The target is a SUF system NifU family Fe-S cluster assembly protein from Chloroflexota.

Target sequence: MDALYREAILDHYRHPRHKGTLDAADIHYHDSNPFCGDEIAIDLKVEDGKVVDAAFDGRGCAISQATASMLMEEVIGRTLDELKTWDKEYVLEMLGIEIGPVRLKCALLPLKVLKAGVWGLDEWPE

Starting minibinder sequence: NRRAEELRRARRILRLARFRYDKARREFREQGRPGPLVFEVRFENEDGEVVEEFDGSQSGDPDRRPIVNLNLPNFSEEEKRLIREEFEAFLARQ

Here is the predicted structure of the unmutated complex.
Amino acid sequence: MDALYREAILDHYRHPRHKGTLDAADIHYHDSNPFCGDEIAIDLKVEDGKVVDAAFDGRGCAISQATASMLMEEVIGRTLDELKTWDKEYVLEMLGIEIGPVRLKCALLPLKVLKAGVWGLDEWPE
Amino acid sequence: NRRAEELRRARRILRLARFRYDKARREFREQGRPGPLVFEVRFENEDGEVVEEFDGSQSGDPDRRPIVNLNLPNFSEEEKRLIREEFEAFLARQ
Repeated sequence: MDALYREAILDHYRHPRHKGTLDAADIHYHDSNPFCGDEIAIDLKVEDGKVVDAAFDGRGCAISQATASMLMEEVIGRTLDELKTWDKEYVLEMLGIEIGPVRLKCALLPLKVLKAGVWGLDEWPE
Repeated sequence: NRRAEELRRARRILRLARFRYDKARREFREQGRPGPLVFEVRFENEDGEVVEEFDGSQSGDPDRRPIVNLNLPNFSEEEKRLIREEFEAFLARQ
């Protein structure tokens, strides 16, 4: 695995981007991973079908927190139509390292929360 | 699809560029040195020749970007444009 991607993940964990809440968010959703106890909340502000601001909060392992931090950078400027196409492979490519089965739901929780908040989906991303 | 692959490649590069910028800026600030910082992105061919670059520095703003040099692989013109536009938008939000 590329040490540079692991360094980026640790940096996102130790210095999370967009952590907190948004004033007057259009979307707010919270969920947890019952298998590891990770918790993620996501706020989005949407204008004309495009994400104009985003924030996350929560607690958990480095993978779930770093993934949420990276995802906040990814969603800003994107249309909701684009976000709807994001899947498991999008998240794994964003992380750039191999994620074993034990950590897979840690990695997917932020996208699950995002999609649940926007579209009411309640399934893990495939 | 070739276009989808180009966008994924450009996104990977943008993620690494954002990470390096954030880390360099944080380390520079921790040293208590708010001087002018220069950021640039270079695109190189397989022979190591620079085939495209842009400079993210802003004249007249002394608290500008850290010096970040990326050794980026070869890109199509669409990839270069996407990287430049999105990275400039990222910098503007900082």

All structures here are computed, and the effect of each edit is inferred from a prediction of the interface, with nothing measured in the lab.

The first mutant carries Asp22Ser, in the binder's first helix, and is predicted to bind more tightly than the starting design. The aspartate has mixed surroundings: it rests against the target's Arg17 and forms a salt bridge with it, but also lies near the target's negatively charged Glu73. The small, neutral serine only grazes both. Elsewhere, binder Glu86 gains a salt bridge to target Arg78, while binder Arg12 loses one to target Glu93. Relief from charge repulsion may be worth more than the bridge given up at position 22. This mutant becomes the baseline.

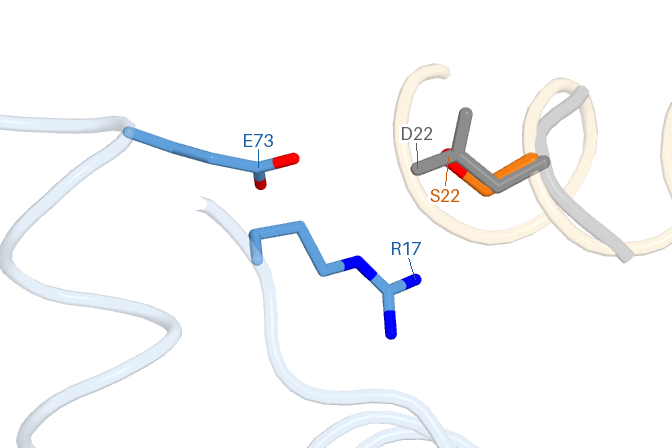
Asp22Ser beside target Arg17 and Glu73, with the old side chain in gray, the new one in orange and target residues in blue. In every panel, a dashed line is a polar contact in that particular model; only those that persist from model to model count as bonds in the text.

Arg26Asn, one turn along the same helix, is computed to be strongly unfavorable. In the baseline, the arginine forms a salt bridge with target Asp11 and lies against target His15, though it is also close to the positive charge of target Arg17. Asparagine manages a hydrogen bond to Asp11 but gives up the charge pairing and the histidine contact. Here, removing a repulsion apparently cannot make up for the loss of a long, charged side chain, and Arg26 stays.

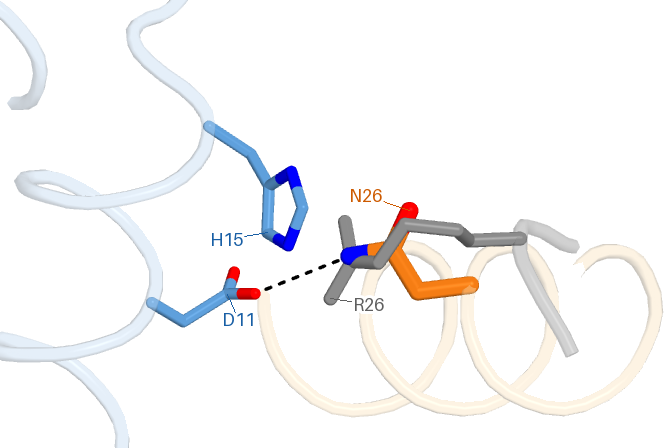
The Arg26Asn edit with the target's Asp11 and His15.

With Arg18Tyr, also in the first helix, the binder is predicted to bind much more weakly. Arg18 leans on target Glu73 and pairs its charge with target Glu74. The tyrosine mutant cannot be placed on the target with confidence, so its contacts are unknown. A rigid, neutral ring is plausibly a poor substitute for a flexible cation beside two carboxylates. The edit is dropped.

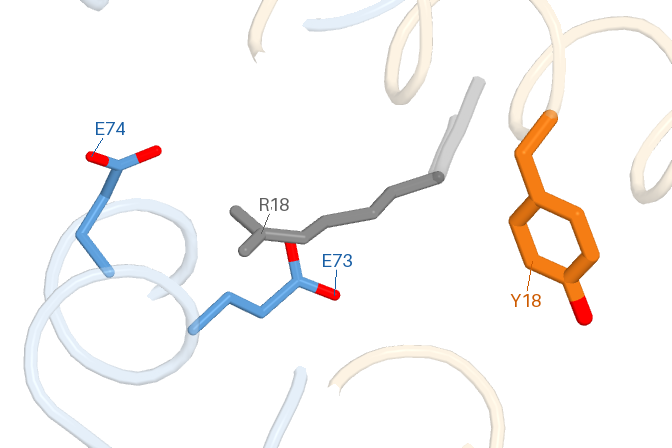
Arg18Tyr and the neighboring target residues Glu73 and Glu74.

Phe90Tyr, in the binder's second helix, leaves predicted binding about the same. Either ring merely brushes target Glu73, so the added hydroxyl seems to have little to do. There are shifts elsewhere: binder Ser22 gains a hydrogen bond to target Arg17, and binder Arg12 trades its contact with target Tyr5 for a salt bridge to target Glu93. These bring no net benefit, and the baseline keeps its phenylalanine.

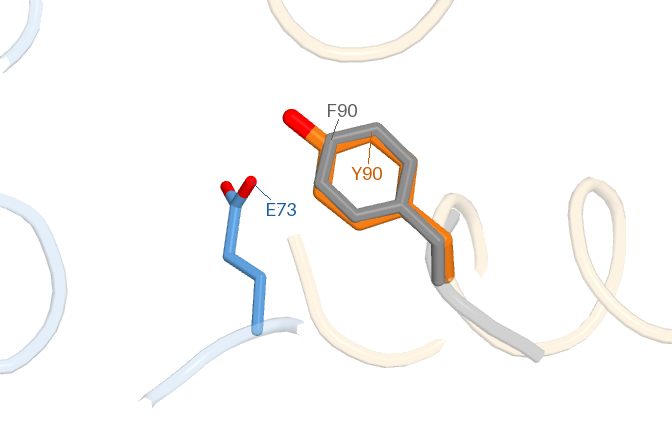
The binder's Phe90Tyr edit, shown with target Glu73.

Back in the first helix, Phe19Ile is computed to be highly unfavorable. The phenylalanine ring spreads across Glu7, Ala8 and Asp11 on a target helix, whereas isoleucine holds on to Ala8 alone. Binder Arg12 again switches from target Tyr5 to target Glu93. Both side chains at position 19 are hydrophobic, which suggests that the reach and flat face of the ring are what count. Even charged residues have carbon atoms for such a ring to cover. Phe19 is retained.

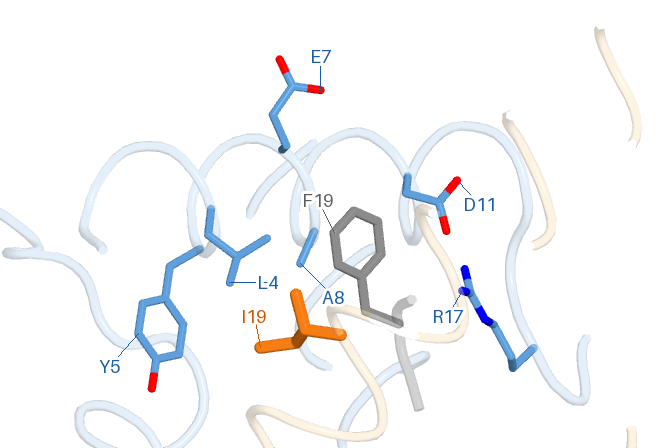
Phe19Ile among target residues Leu4, Tyr5, Glu7, Ala8, Asp11 and Arg17.

The mutant with Glu86Met, in the second helix, is predicted to bind about as well as the baseline. The glutamate forms a salt bridge with target Arg78, and methionine finds no lasting partner on the target. That bridge therefore seems to contribute little, as is common when water competes for both charges. It also seems unlikely to explain the earlier gain from Asp22Ser. The methionine is not carried forward.

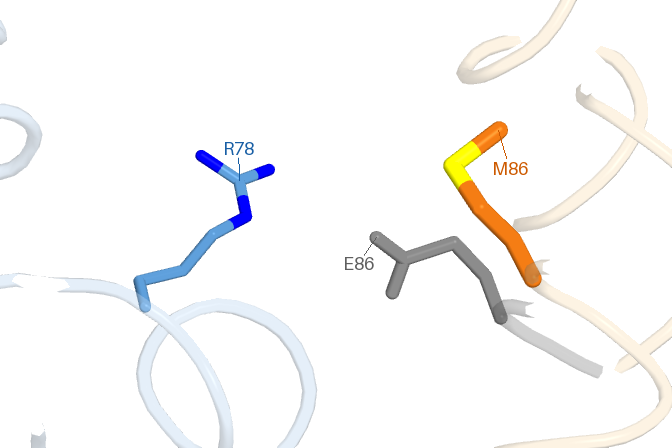
Glu86Met, drawn with the target's Arg78.

Arg8Met, near the start of the first helix, is computed to be roughly neutral. Methionine lies against target Glu93 just as the arginine does, and binder Arg12 once more leaves target Tyr5 to pair with Glu93. A long, flexible side chain may be enough at position 8, with or without a charge. The baseline is unchanged.

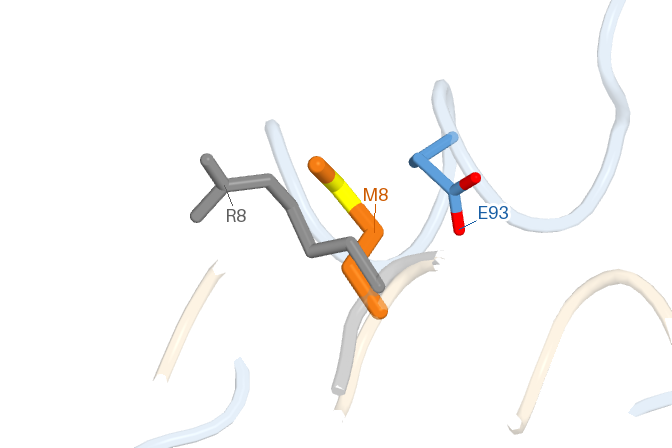
The binder's Arg8Met edit next to target Glu93.

Near the end of the binder's second helix, Arg93Pro gives a mutant predicted to bind far more weakly. The arginine rests on Ile76 in a target loop, and proline keeps no consistent contact with the target. Proline also lacks the backbone amide hydrogen used in helical hydrogen bonds, so it could disturb the end of the helix. This mutant cannot separate the lost contact from a backbone effect, and it is set aside.

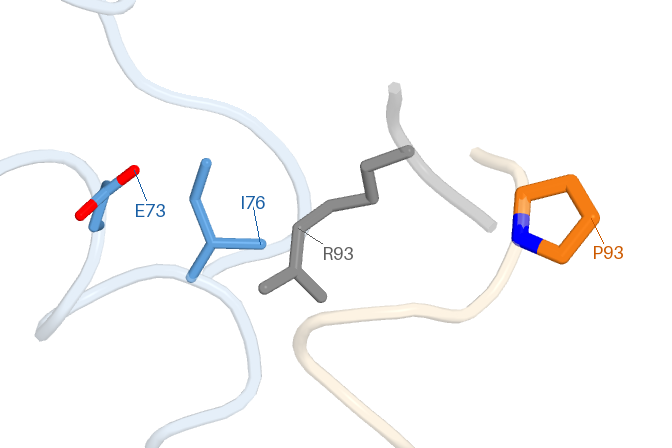
Arg93Pro in the binder, with target Glu73 and Ile76.

Arg12Leu, in the first helix, is computed to be unfavorable. Both side chains sit against target Tyr5, so the local contact survives. The visible loss is a turn away, where binder Arg15 no longer presses against target Glu74. Leucine may change how that neighbor settles, and it cannot make the polar interaction with target Glu93 that arginine shows in some mutants. Arg12 remains in the baseline.

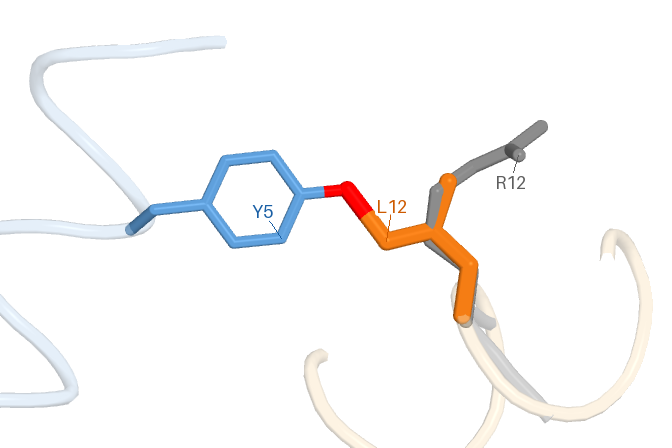
Arg12Leu alongside the target's Tyr5.

A charge reversal in the binder's first helix, Arg15Glu, is computed to be very unfavorable. The arginine lies against target Glu74 and Met94 and forms a salt bridge with Glu74. With glutamate, the prediction offers no reliable arrangement of the complex. The likely trouble is that a shorter, negative side chain would both cover less surface and face an acidic patch, turning attraction into repulsion. The edit is discarded.

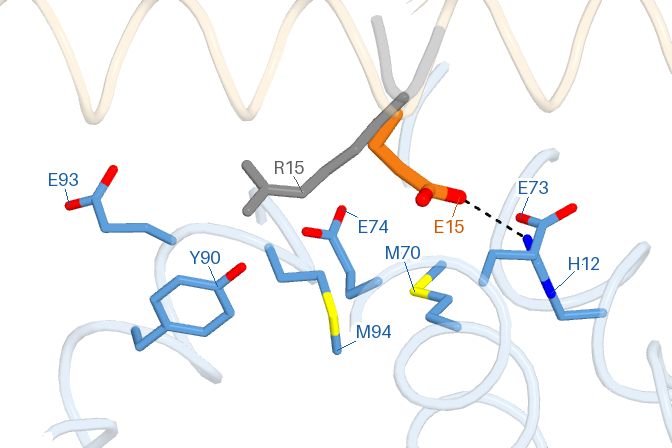
The binder's Arg15Glu edit with target His12, Met70, Glu73, Glu74, Tyr90, Glu93 and Met94.

The next mutant combines Arg8Lys and Leu16Val in the first helix with Phe90Met in the second, and is predicted to bind much more weakly. Lysine keeps the contact with target Glu93 and adds a salt bridge to target Glu89. Valine touches target Leu4 and Tyr5, as leucine does, while methionine loses the ring's faint contact with target Glu73.

These contacts do not readily explain so large a drop. Valine is a reasonable suspect, since it is shorter than leucine and less suited to a helix, and the other two positions have tolerated different substitutions. None of these three edits is tested alone, however, and none is kept.

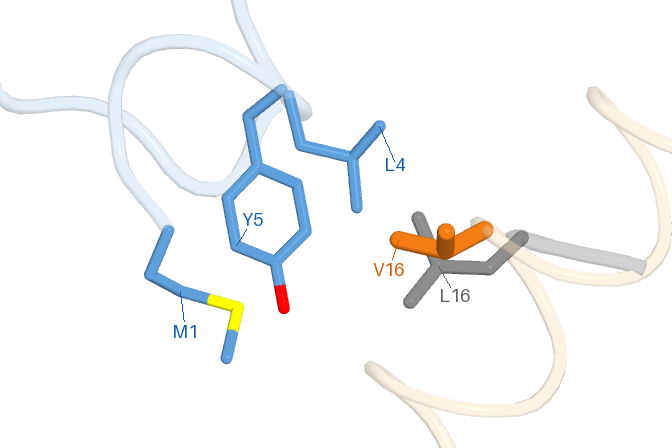
Leu16Val with the target's Met1, Leu4 and Tyr5.

Arg18His, in the first helix, is computed to be sharply unfavorable. Where arginine reaches target Glu73 and bridges to target Glu74, the shorter and mostly neutral histidine makes no stable contact. The losses extend to the second helix, where binder Glu86 parts from target Arg78 and binder Arg93 from target Ile76. Together with the tyrosine result, this suggests that position 18 needs length and positive charge, so the arginine stays.

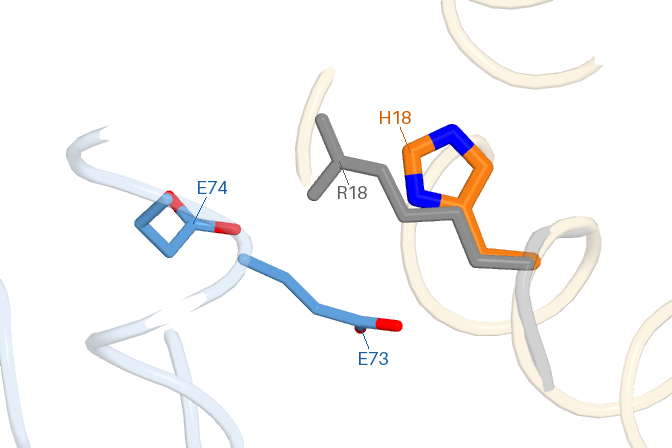
Arg18His, shown with target Glu73 and Glu74.

The Gln31Ala mutant, altered toward the far end of the first helix, is predicted to bind more tightly. Neither glutamine nor alanine has a persistent contact with the target. Binder Arg12 regains its salt bridge to target Glu93, but that bridge also appears in mutants that bring no gain, so the contacts leave the result unexplained. Alanine favors helices and might help by steadying this one. The new baseline carries both Asp22Ser and Gln31Ala.

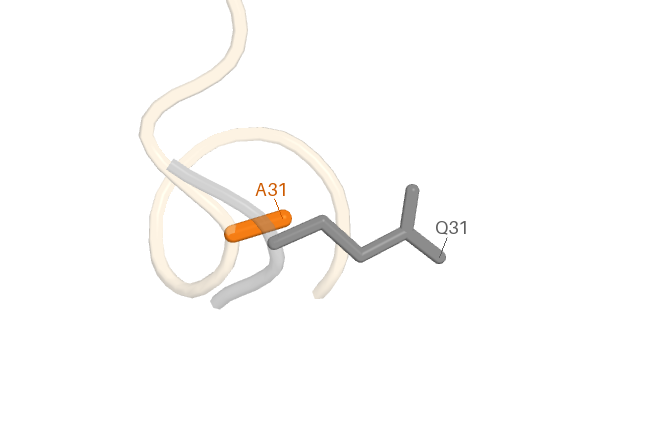
Gln31Ala, with no target residue near enough to be drawn.

Against this baseline, Arg20Leu in the first helix is computed to be unfavorable. The arginine lies against target Leu4, which the new leucine scarcely reaches. Pairing two leucines can sound attractive, but arginine has a long hydrocarbon stem of its own, and its extra reach may be what makes the contact possible. The edit is not adopted.

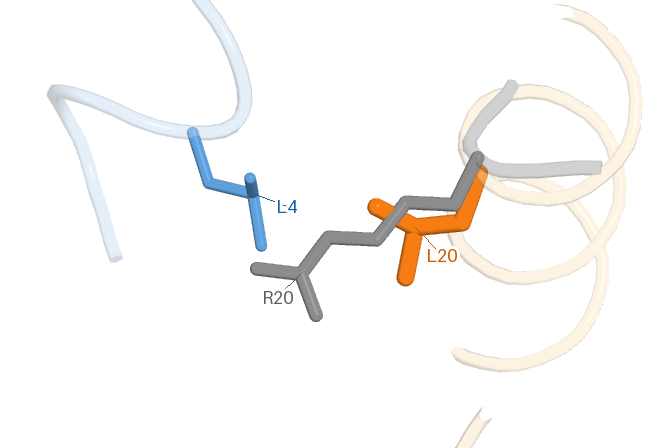
Arg20Leu near the target's Leu4.

With Arg11Val, in the binder's first helix, the design is predicted to bind far more weakly. The arginine forms a salt bridge with target Glu82 while sitting near the like charge of target Arg78. The valine mutant yields no trustworthy placement on the target. Valine would remove the repulsion, but it cannot form the bridge, and its branching close to the backbone is less comfortable in a helix. Either cost could matter, and Arg11 is kept.

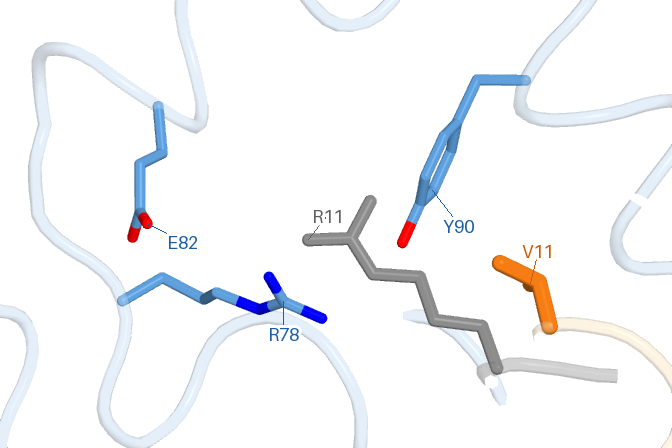
The binder's Arg11Val edit with target Arg78, Glu82 and Tyr90.

Arg20Val revisits a first-helix position, and this mutant is predicted to bind more weakly. The arginine's contact with target Leu4 disappears, and valine finds nothing dependable in its place. Two shorter hydrophobic residues have now fallen below the baseline here, which supports the idea that reach matters more than greasiness. The baseline keeps Arg20.

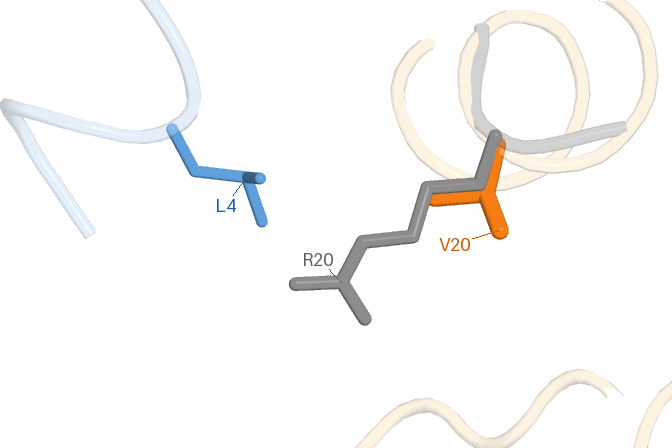
Arg20Val, drawn with target Leu4.

Another mutant brings together Arg12Gln in the first helix, Glu52Met in the second strand and Glu86Arg in the second helix, and the combination is computed to be favorable. In the baseline, binder Arg12 forms a salt bridge with target Glu93. Glutamine instead nestles against target Tyr5, Glu93 and Met94 and makes a hydrogen bond to the backbone of Glu93. Position 52 has no regular target contact before or after. At position 86, the bridge to target Arg78 gives way to one with target Glu82, although the new arginine is close to the positive charge of Arg78.

The neighbors rearrange too. Binder Arg11 leaves target Glu82, escapes the repulsion from target Arg78 and pairs with target Glu93, which also gains a salt bridge from binder Arg15. One reading is that glutamine fits its site snugly while freeing Glu93 for two other arginines, and Arg86 takes over at Glu82. Because the edits arrive together, no single one can take the credit. All three are kept.

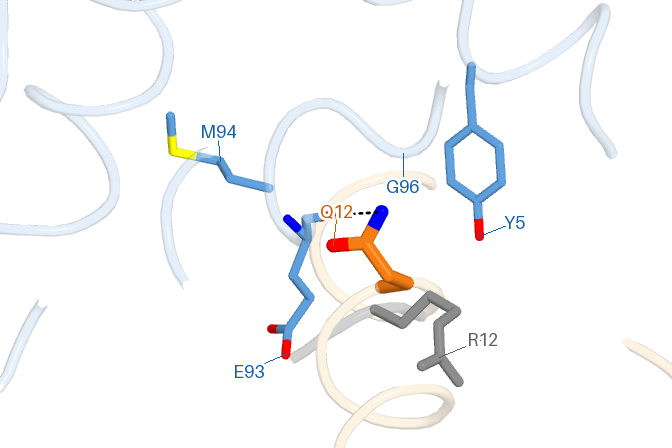
Arg12Gln among target residues Tyr5, Glu93, Met94 and Gly96.

That mutant is the best design overall. It carries Arg12Gln, Asp22Ser, Gln31Ala, Glu52Met and Glu86Arg, has a confidently modelled interface, and is predicted to bind much more tightly than the starting design.

Final sequence: NRRAEELRRARQILRLARFRYSKARREFREAGRPGPLVFEVRFENEDGEVVMEFDGSQSGDPDRRPIVNLNLPNFSEEEKRLIRERFEAFLARQ

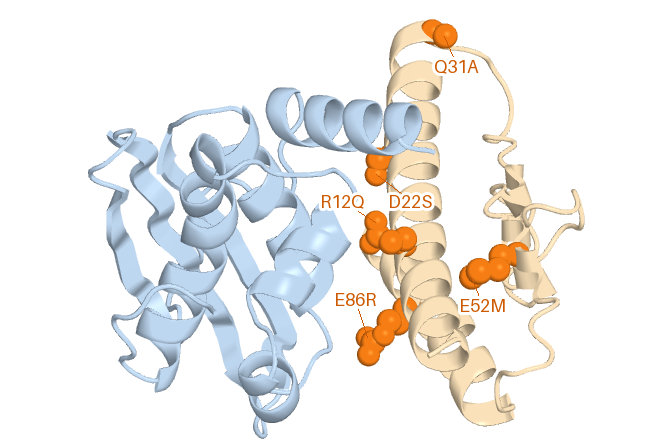
The whole final complex, with the target in pale blue, the binder in pale orange and the side chains that differ from the start as orange spheres.

For this target, the predictions favor a helix that presents long, positive side chains to a largely acidic surface. Binder Arg11 pairs with target Glu93, Arg15 with target Glu74 and Glu93, Arg18 with target Glu73 and Glu74, and Arg26 with target Asp11. Arg15 also hydrogen bonds to target Tyr90. Every replacement tried at these four positions carries a large predicted cost, although none of them tests whether lysine could serve.

Around those charges, the predictions favor side chains with enough size to cover the target. Binder position 19 does best with its aromatic ring over target Glu7, Ala8 and Asp11, and position 20 with a long side chain near target Leu4. Binder Leu16, against target Leu4 and Tyr5, looks worth keeping, though the evidence comes from a combined mutant. In the second helix, Arg93 supplies a contact with target Ile76.

A small, neutral serine is preferred to aspartate at binder position 22, near target Arg17 and Glu73, and alanine is preferred to glutamine at position 31, away from the interface. Gln12 and Arg86 are favored as part of a set that includes Met52. The changes to avoid, going by the predictions, are shortening or neutralizing the four central arginines, placing an acid opposite target Glu74, trading Phe19 or Arg20 for a smaller hydrophobic residue, and putting leucine at binder position 12 or proline at binder position 93.